# Mutations in a Three-Part Minibinder Interface on a PqqD Family Protein

A single tyrosine, set in a strand of the target, was touched by the starting binder from two sides: by its N-terminal strand and by its second helix. The target was a PqqD family protein from *Devosia*, a family best known for peptide binding in the biosynthesis of the cofactor PQQ. Structures and outcomes alike were computed, not measured: every effect reported below rests on how a structure prediction model scored the interface.

Target sequence: MAPQSLSDIPDVPTYRAIASDTVVSTSLGDGTALLDLRNNQYFSLADVGTIIWQSLQAPRTLDEIVDDVLAVYEVDRTDCIQDVDVLLSELMGADLVEISPPPHQ

Starting binder, 81 residues: QFFKNFTRFQIPDNLKAETIQDLFRKLYKKVKGNPKDARRYEALLHKFIVVLENEDKNSPEYQEKLKEIEKELEDFLKEIQ

Backbone model:
Amino acid sequence: MAPQSLSDIPDVPTYRAIASDTVVSTSLGDGTALLDLRNNQYFSLADVGTIIWQSLQAPRTLDEIVDDVLAVYEVDRTDCIQDVDVLLSELMGADLVEISPPPHQ
Amino acid sequence: QFFKNFTRFQIPDNLKAETIQDLFRKLYKKVKGNPKDARRYEALLHKFIVVLENEDKNSPEYQEKLKEIEKELEDFLKEIQ
Repeated sequence: MAPQSLSDIPDVPTYRAIASDTVVSTSLGDGTALLDLRNNQYFSLADVGTIIWQSLQAPRTLDEIVDDVLAVYEVDRTDCIQDVDVLLSELMGADLVEISPPPHQ
Repeated sequence: QFFKNFTRFQIPDNLKAETIQDLFRKLYKKVKGNPKDARRYEALLHKFIVVLENEDKNSPEYQEKLKEIEKELEDFLKEIQ
């Protein structure tokens, strides 16, 4: 069963999200445009979404993505976690990111 | 909530967009590791997205701009193979 959002996955940092390797991106105004090479859709992200998308070019936990955002924006961490979680859920729902399984055990 | 701007757009099915997407797919793997080729790739991707954002999909100008992008991508692919 594939997760539908990050809220369906434990908050424990044993899983990571990564941008799908079939998605290419470019700047668009103050944000980012995403083109999924598998279908006939493209997407736009606000300028904070650019930071999140850049973080996702390698496997990242939620906390690691939040750290990248807080390095640039001065916002409350709890608010940042909630907003990053919402955006990641939307990216997962659009099949733009993949979830890496946790390390073996 | 300050991250609200995530917007989905459709690319028309019955246009050269499928051919253009296939060319981008073929080029993507070939441009990795070469910064000059990667910059050219991104510039063409940006041009494609701008056309999708700004042109009336029913206009002759839209079709002509897509044909130009397709030609540039075909030339790019020939140059780097």

The tyrosine is target Tyr42. In the starting model, binder Phe9 paired with it backbone to backbone, while binder Ile49, Leu52 and Glu53 met it from helix 2. The binder's strand continued along target residues 40 to 46. Before it, binder Phe2 and Phe3 reached target Val48 and Asp83, and binder Phe6 sat among target Phe43, Leu45, Leu87, Glu90, Leu91 and Leu96. Helix 2 also covered target Val24 to Leu28 and Leu35. In each round, mutations were made in the best design so far, called the baseline.

## F3M, I11M and F48L

The first round combined F3M, I11M and F48L, and the trio was predicted to destabilize the complex strongly. In the baseline, Phe3 lay against target Val48, Ile52, Asp83 and Val84, Ile11 paired through its backbone with target Asn40, and Phe48 covered target Leu35. The variant's placement was too uncertain for its contacts to be read, so the loss could not be assigned to any one position. The starting design remained the baseline.

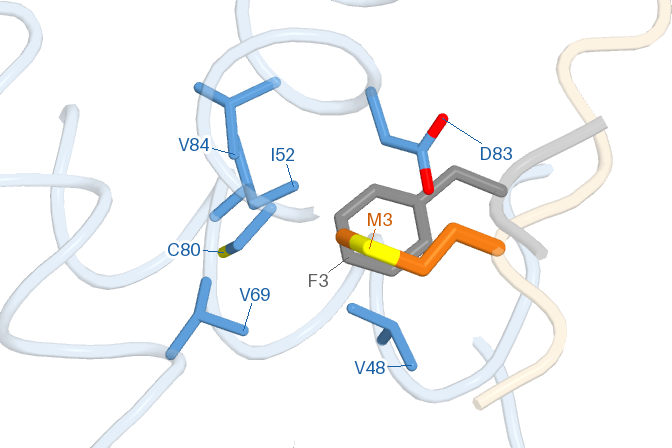
Close-up of F3M, with the old side chain in gray, the new one in orange and target residues, including Val48, Ile52, Asp83 and Val84, in blue. Only one of the repeated predictions is pictured each time, with dashes for its possible hydrogen bonds; some don't hold up in repeat predictions, and the text doesn't count them.

## I11T, H46R and F48V

I11T, H46R and F48V together were predicted to destabilize the complex. Thr11 kept only slight contact with target Asn40 and Tyr42 and lost the backbone pairing with Asn40. Arg46 exchanged a hydrogen bond to the backbone of target Ser27 for one to Thr26, and Val48 met Tyr42 instead of Leu35. Binder Glu42 also lost its hydrogen bond to Thr26. Threonine's smaller apolar surface may have contributed at position 11. The baseline stood.

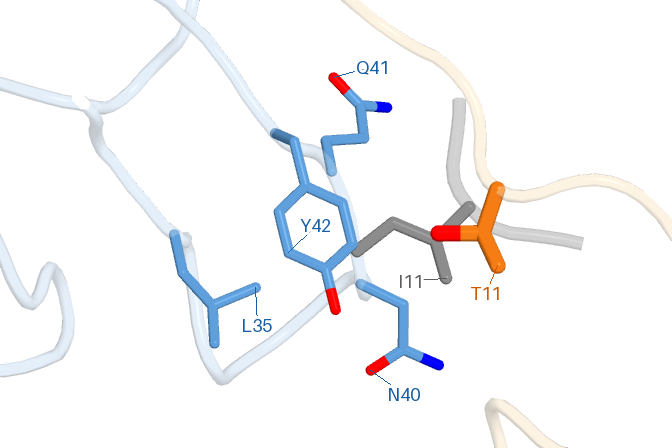
Close-up of I11T, with target Leu35, Asn40, Gln41 and Tyr42.

## F9Y, D13P and L52A

With F9Y, D13P and L52A, the complex was again predicted to be destabilized. Phe9 and Leu52 had both contacted target Tyr42, whereas Asp13 had no steady contact with the target. The new interface was not modelled reliably enough to compare. Alanine offers less apolar surface than leucine, which may have weakened the helix 2 side, but the three changes could not be separated. None was kept.

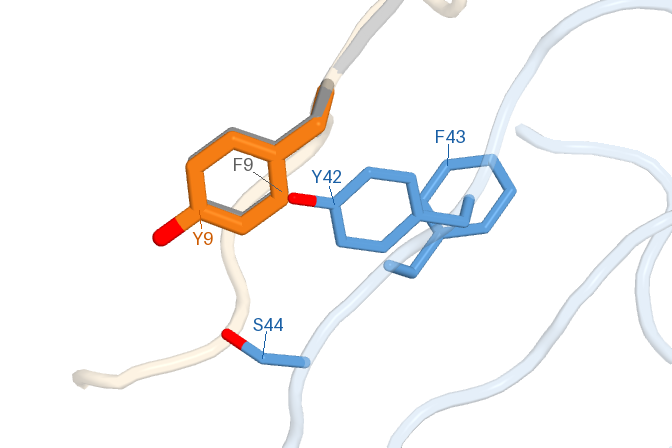
Close-up of F9Y, with target Tyr42, Phe43 and Ser44.

## Q1S and Y41F

Q1S and Y41F were predicted to stabilize the complex, and both were carried into the new baseline. Ser1, at the chain's start, touched target Asp83 only lightly where Gln1 had rested against it. Phe41, on helix 2, kept the contact with target Val24. Losing a hydroxyl beside an apolar valine may have helped, although the pair was never split.

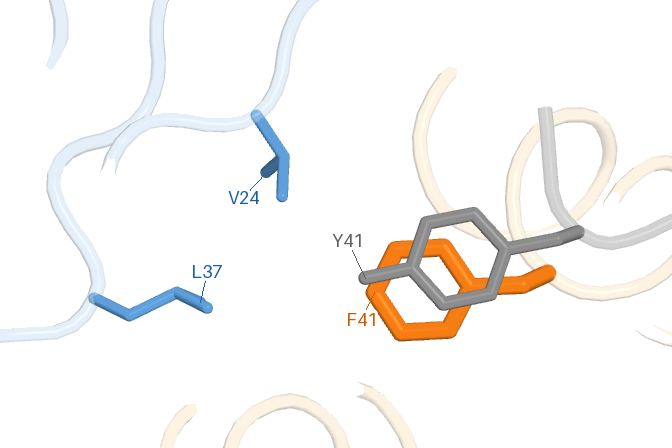
Close-up of Y41F, with target Val24 and Leu37.

## N5D, F6Y and R8Q

The combination of N5D, F6Y and R8Q was predicted to destabilize the complex, and the baseline was retained. Asp5 preserved the backbone pairing with target Ala46, and Gln8 preserved the hydrogen bond to Gln41 along with the contacts to Gln41 and Phe43. Tyr6 still met Phe43, Leu45, Glu90 and Leu91 but lost Leu87, Ala94 and Leu96. The added hydroxyl may have suited this largely apolar pocket poorly.

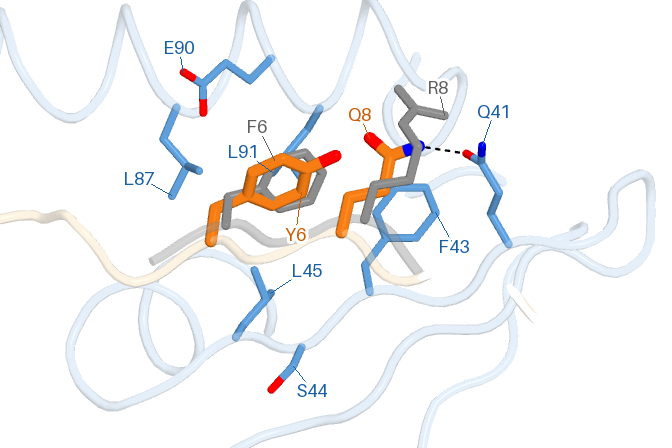
Close-up of F6Y and R8Q, with target Gln41, Phe43, Ser44, Leu45, Leu87, Glu90 and Leu91.

## F6W, T7V and E42V

F6W, T7V and E42V were predicted to destabilize the complex by a large margin. Before the change, Phe6 filled the pocket from Phe43 to Leu96, Thr7 paired through its backbone with target Ser44, and Glu42 lay against target Thr26. No dependable arrangement emerged for the variant. Tryptophan's greater bulk may have been hard to accommodate, but the contacts could not confirm it. The baseline was unchanged.

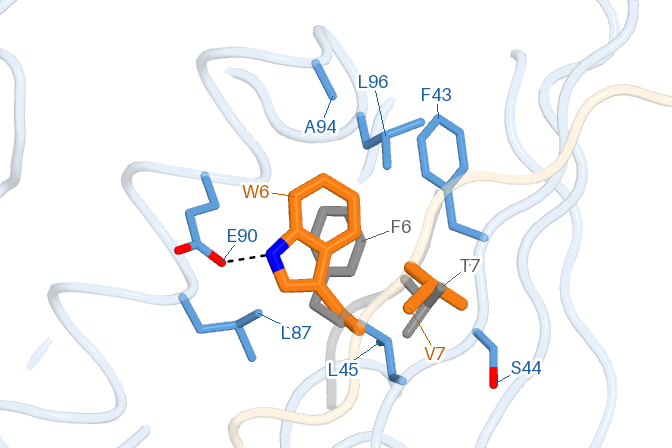
Close-up of F6W and T7V, with target Phe43, Ser44, Leu45, Leu87, Glu90, Ala94 and Leu96.

## F3Y, R8Y and L45T

F3Y, R8Y and L45T, taken together, were predicted to destabilize the complex. Tyr3 left target Val48 and Asp83 and made only slight contact with Asp47. Tyr8 kept Phe43 but gave up Gln41, including its hydrogen bond. On helix 2, Thr45 retained Val24 and lost Ser25, Thr26 and Leu35, a retreat consistent with threonine being smaller than leucine. The mutations were set aside.

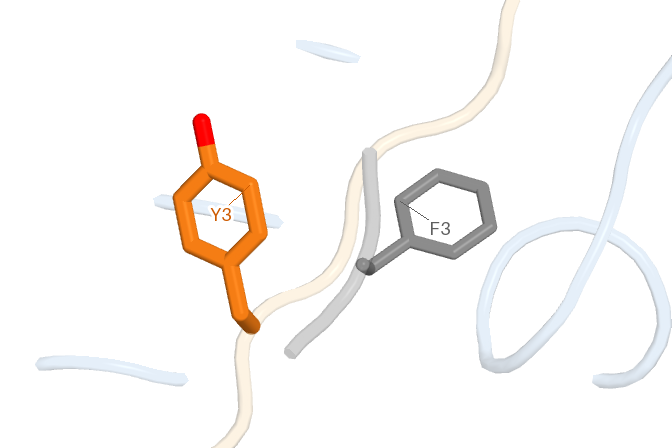
Close-up of F3Y, with the old binder laid onto the new pose; no target residue is close enough to be drawn.

## F3P, R8W and I49L

A strongly destabilized complex was predicted for F3P, R8W and I49L. Pro3 had no steady contact with the target, and Trp8 touched Phe43 but no longer Gln41. Leu49 kept target Ala33 and Tyr42 while losing Leu28, which binder Val50 now reached. Binder Gln21 gained hydrogen bonds to the backbones of Asp36 and Asn39, yet Glu53 lost its hydrogen bond to Tyr42. Proline, lacking an aromatic ring, may have left the Phe3 site poorly filled. The baseline stayed in place.

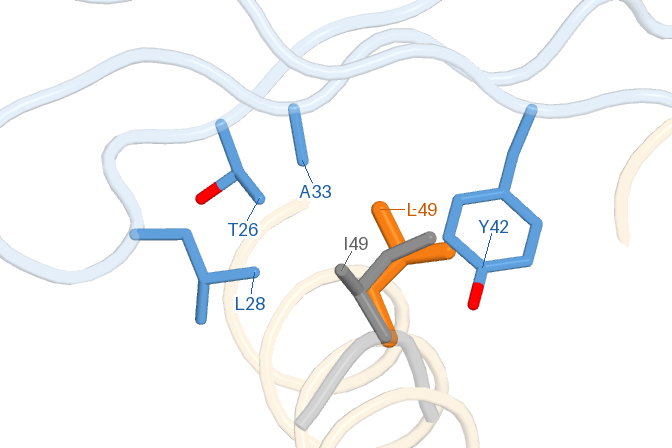
Close-up of I49L, with target Thr26, Leu28, Ala33 and Tyr42.

## I11Y and L45Q

I11Y with L45Q was predicted to destabilize the complex strongly. Tyr11 held its backbone pairing with Asn40 and even gained contact with target Leu35, though it lost Gln41. Gln45 kept Val24 and Thr26 but gave up Ser25 and Leu35. Farther away, the Phe2 backbone hydrogen bond to Asp83 disappeared. A polar amide is a poor match for apolar Leu35, which may explain part of the loss. Neither mutation was adopted.

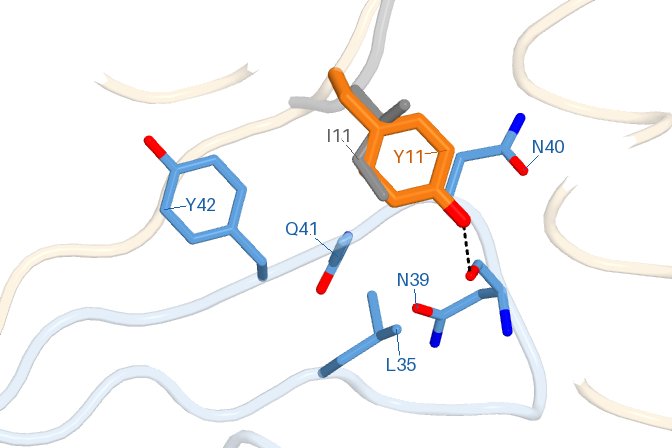
Close-up of I11Y, with target Leu35, Asn39, Asn40, Gln41 and Tyr42.

## F2Y and F24V

F2Y and F24V were predicted to destabilize the complex to a large degree. Phe2 had been surrounded by target Val48, Val69, Val75, Cys80 and Asp83, with a backbone hydrogen bond to Asp83; Phe24, on helix 1, had only grazed Leu37. The variant's contacts could not be trusted. A hydroxyl may have been unwelcome among the valines, but F24V was not tested apart. The baseline was kept.

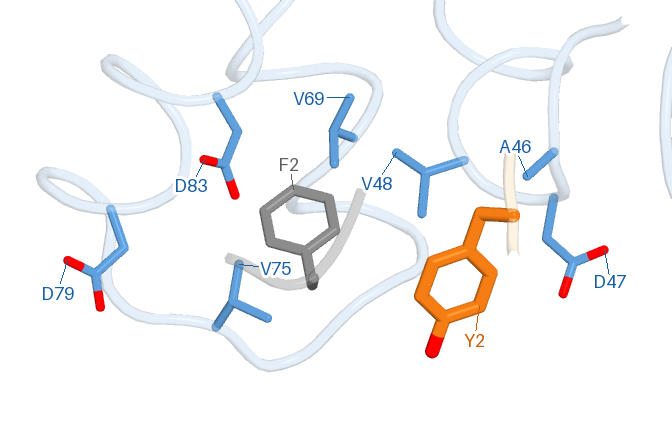
Close-up of F2Y, with the variant laid onto the earlier design's pose and target Ala46, Asp47, Val48, Val69, Val75, Asp79 and Asp83 drawn.

## R25Q and F41L

R25Q and F41L were predicted to destabilize the complex. Gln25 reproduced arginine's hydrogen bond to the backbone of target Leu37 and its contact with that residue. Leu41, by contrast, no longer held steady contact with Val24, perhaps because it lacks phenylalanine's aromatic ring. A new hydrogen bond from Gln21 to the backbone of Asn39 did not offset the predicted loss. Arg25 and Phe41 stayed in the baseline.

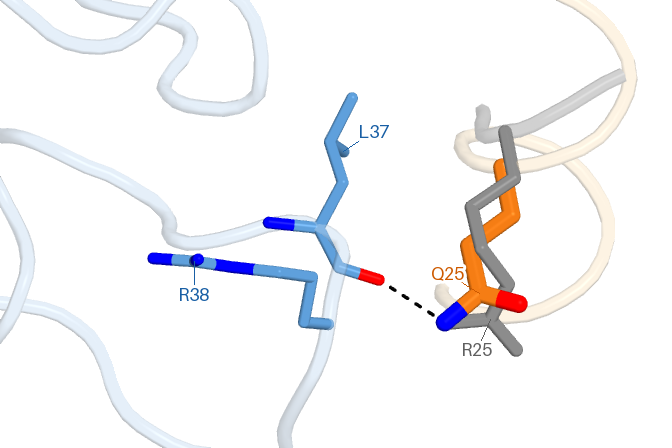
Close-up of R25Q, with target Leu37 and Arg38.

## F2I, F3L and F6N

For F2I, F3L and F6N, the prediction was again a destabilized complex. Ile2 kept Val48, Val75 and the backbone hydrogen bond to Asp83 but lost Val69 and Cys80. Leu3 matched the baseline contacts with Val48 and Asp83. Asn6 retained only Leu45 from its pocket and gained a hydrogen bond to the backbone of Ala46, while Asn5 lost its backbone pairing with that residue. Asparagine is small and polar, a likely handicap in the Phe6 pocket. All three phenylalanines remained.

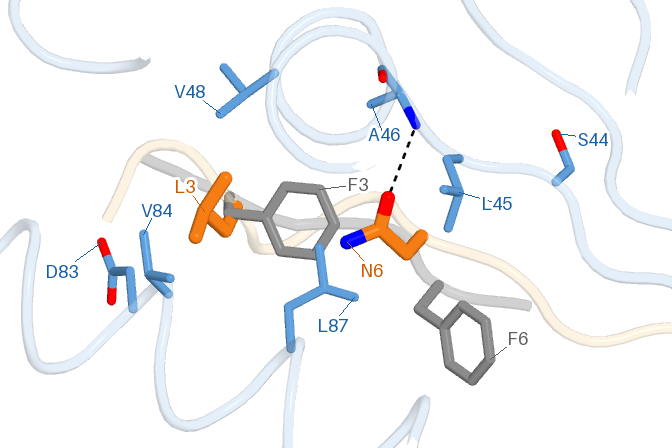
Close-up of F6N and F3L, with target Ser44, Leu45, Ala46, Val48, Asp83, Val84 and Leu87.

## F9Y, I11V and Q21M

F9Y, I11V and Q21M were predicted to stabilize the complex strongly, and all three entered the baseline. Tyr9 kept every contact of Phe9 with target Tyr42 and Phe43. Val11 held the backbone pairing with Asn40 but lost Gln41 and Tyr42. On helix 1, Met21 moved from Asn40 to Leu35, and binder Glu18 gained a hydrogen bond to Asn40. The match between apolar methionine and Leu35 may have contributed, though no single mutation was isolated.

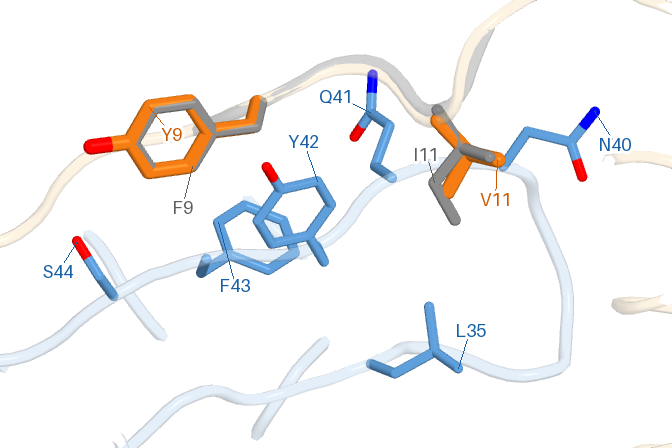
Close-up of F9Y and I11V, with target Leu35, Asn40, Gln41, Tyr42, Phe43 and Ser44.

## L45K and E53I

L45K and E53I were predicted to destabilize the complex strongly. Lys45 kept Val24 and formed a hydrogen bond to the backbone of Ser25, but lost Thr26 and Leu35. Ile53 still met Leu28 and Tyr42 without Glu53's hydrogen bond to Tyr42. Contacts made by Phe41 with Val24 and by Glu18 with Asn40 also vanished. A charged lysine probably suited the apolar part of this patch badly. The baseline did not change.

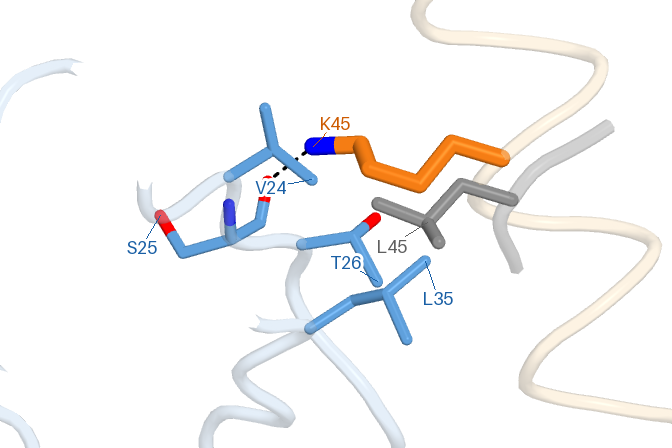
Close-up of L45K, with target Val24, Ser25, Thr26 and Leu35.

## Y28W, I49L and E53F

Y28W, I49L and E53F were predicted to stabilize the complex and became part of the baseline. Trp28, on helix 1, preserved the hydrogen bond to the backbone of target Asp21 and the contacts with Val24 and Leu37. Leu49 gave up Leu28, as it had in its earlier appearance. Phe53 lost the hydrogen bond to Tyr42 but added Ala33 and Ser44 to its contacts with Leu28 and Tyr42. That larger aromatic contact may have outweighed the lost bond.

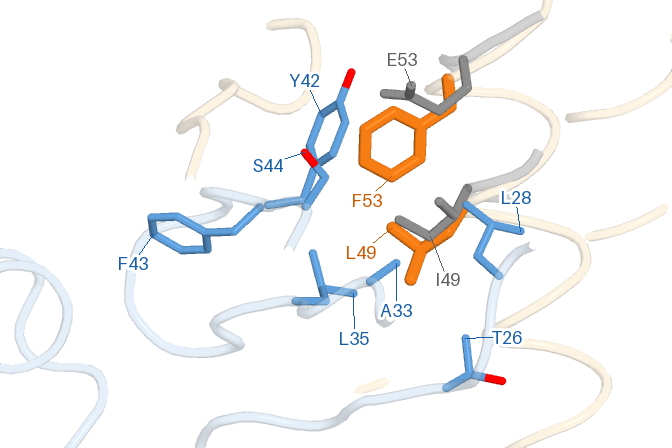
Close-up of I49L and E53F, with target Thr26, Leu28, Ala33, Leu35, Tyr42, Phe43 and Ser44.

## F6R, F48W and L52I

F6R, F48W and L52I were predicted to destabilize the complex by a wide margin, and the baseline was left as it was. Arg6 formed a salt bridge with target Glu90 but lost Phe43, Leu45, Leu87, Leu91 and Leu96. Trp48 touched Leu35 only faintly. Ile52 lost both its contact with Tyr42 and its backbone hydrogen bond there. One salt bridge probably could not replace the apolar contacts of Phe6.

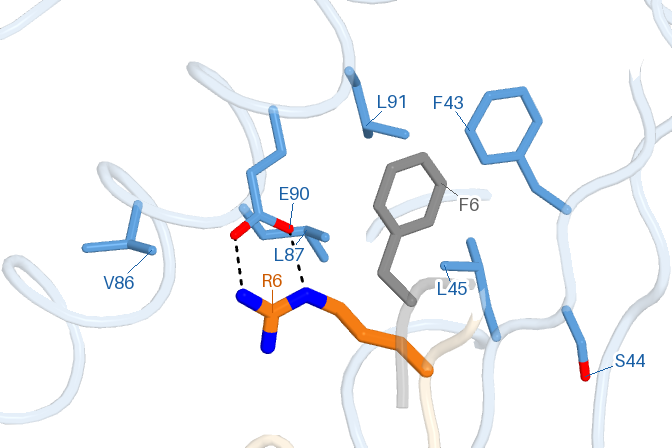
Close-up of F6R, with target Phe43, Ser44, Leu45, Val86, Leu87, Glu90 and Leu91.

## The Final Design

The best design was the baseline set by Y28W, I49L and E53F, which also carried Q1S, Y41F, F9Y, I11V and Q21M. Relative to the start, these eight mutations were together predicted to stabilize the complex strongly, with a confidently modelled interface.

Final binder: SFFKNFTRYQVPDNLKAETIMDLFRKLWKKVKGNPKDARRFEALLHKFLVVLFNEDKNSPEYQEKLKEIEKELEDFLKEIQ

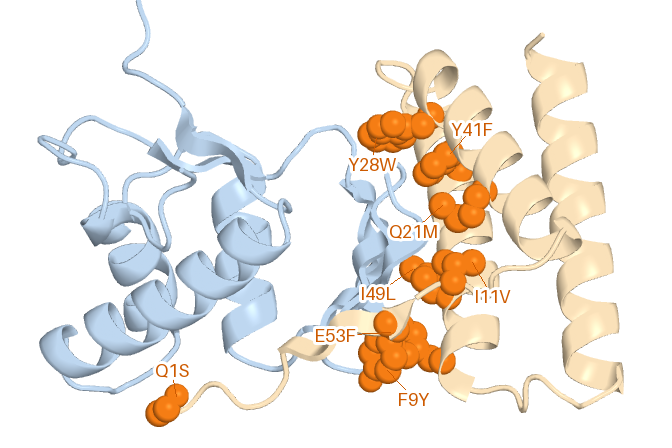
The whole final complex, with the target in pale blue, the binder in pale orange and the side chains that differ from the start as orange spheres.

## What This Target Favors in a Binder

The predictions favored an aromatic, apolar anchor at binder position 6, facing target Phe43, Leu45, Leu87, Leu91 and Leu96. Tyrosine, tryptophan, asparagine and arginine there all belonged to losing combinations. Phenylalanine was likewise retained at positions 2 and 3, near target Val48 and Asp83, although no replacement was tested alone.

Along the strand, the predictions favored keeping the backbone pairing with target Asn40, Tyr42, Ser44 and Ala46. Position 9 accepted tyrosine in a winning combination, after the same mutation had appeared in a losing one. Position 11 accepted valine, whereas methionine, threonine and tyrosine came with losses. Arginine remained the choice at position 8, where glutamine, tyrosine and tryptophan all accompanied losses.

On helix 2, leucine at position 45 suited target Val24 and Leu35 better than threonine, glutamine or lysine appeared to. Phenylalanine at 48 and leucine at 52 were also retained through every challenge. Phenylalanine at 41 and 53 came with predicted gains, as did methionine at 21 and tryptophan at 28 on helix 1. Leucine at 49 appeared in both a losing and a winning set, so its own effect is unresolved.

The clearest caution is against placing polar or charged side chains in the apolar pockets, even when they gain a hydrogen bond or salt bridge. Because mutations were always combined, these remain predicted preferences, not proven effects of single residues, and whether any of the designs binds is unknown.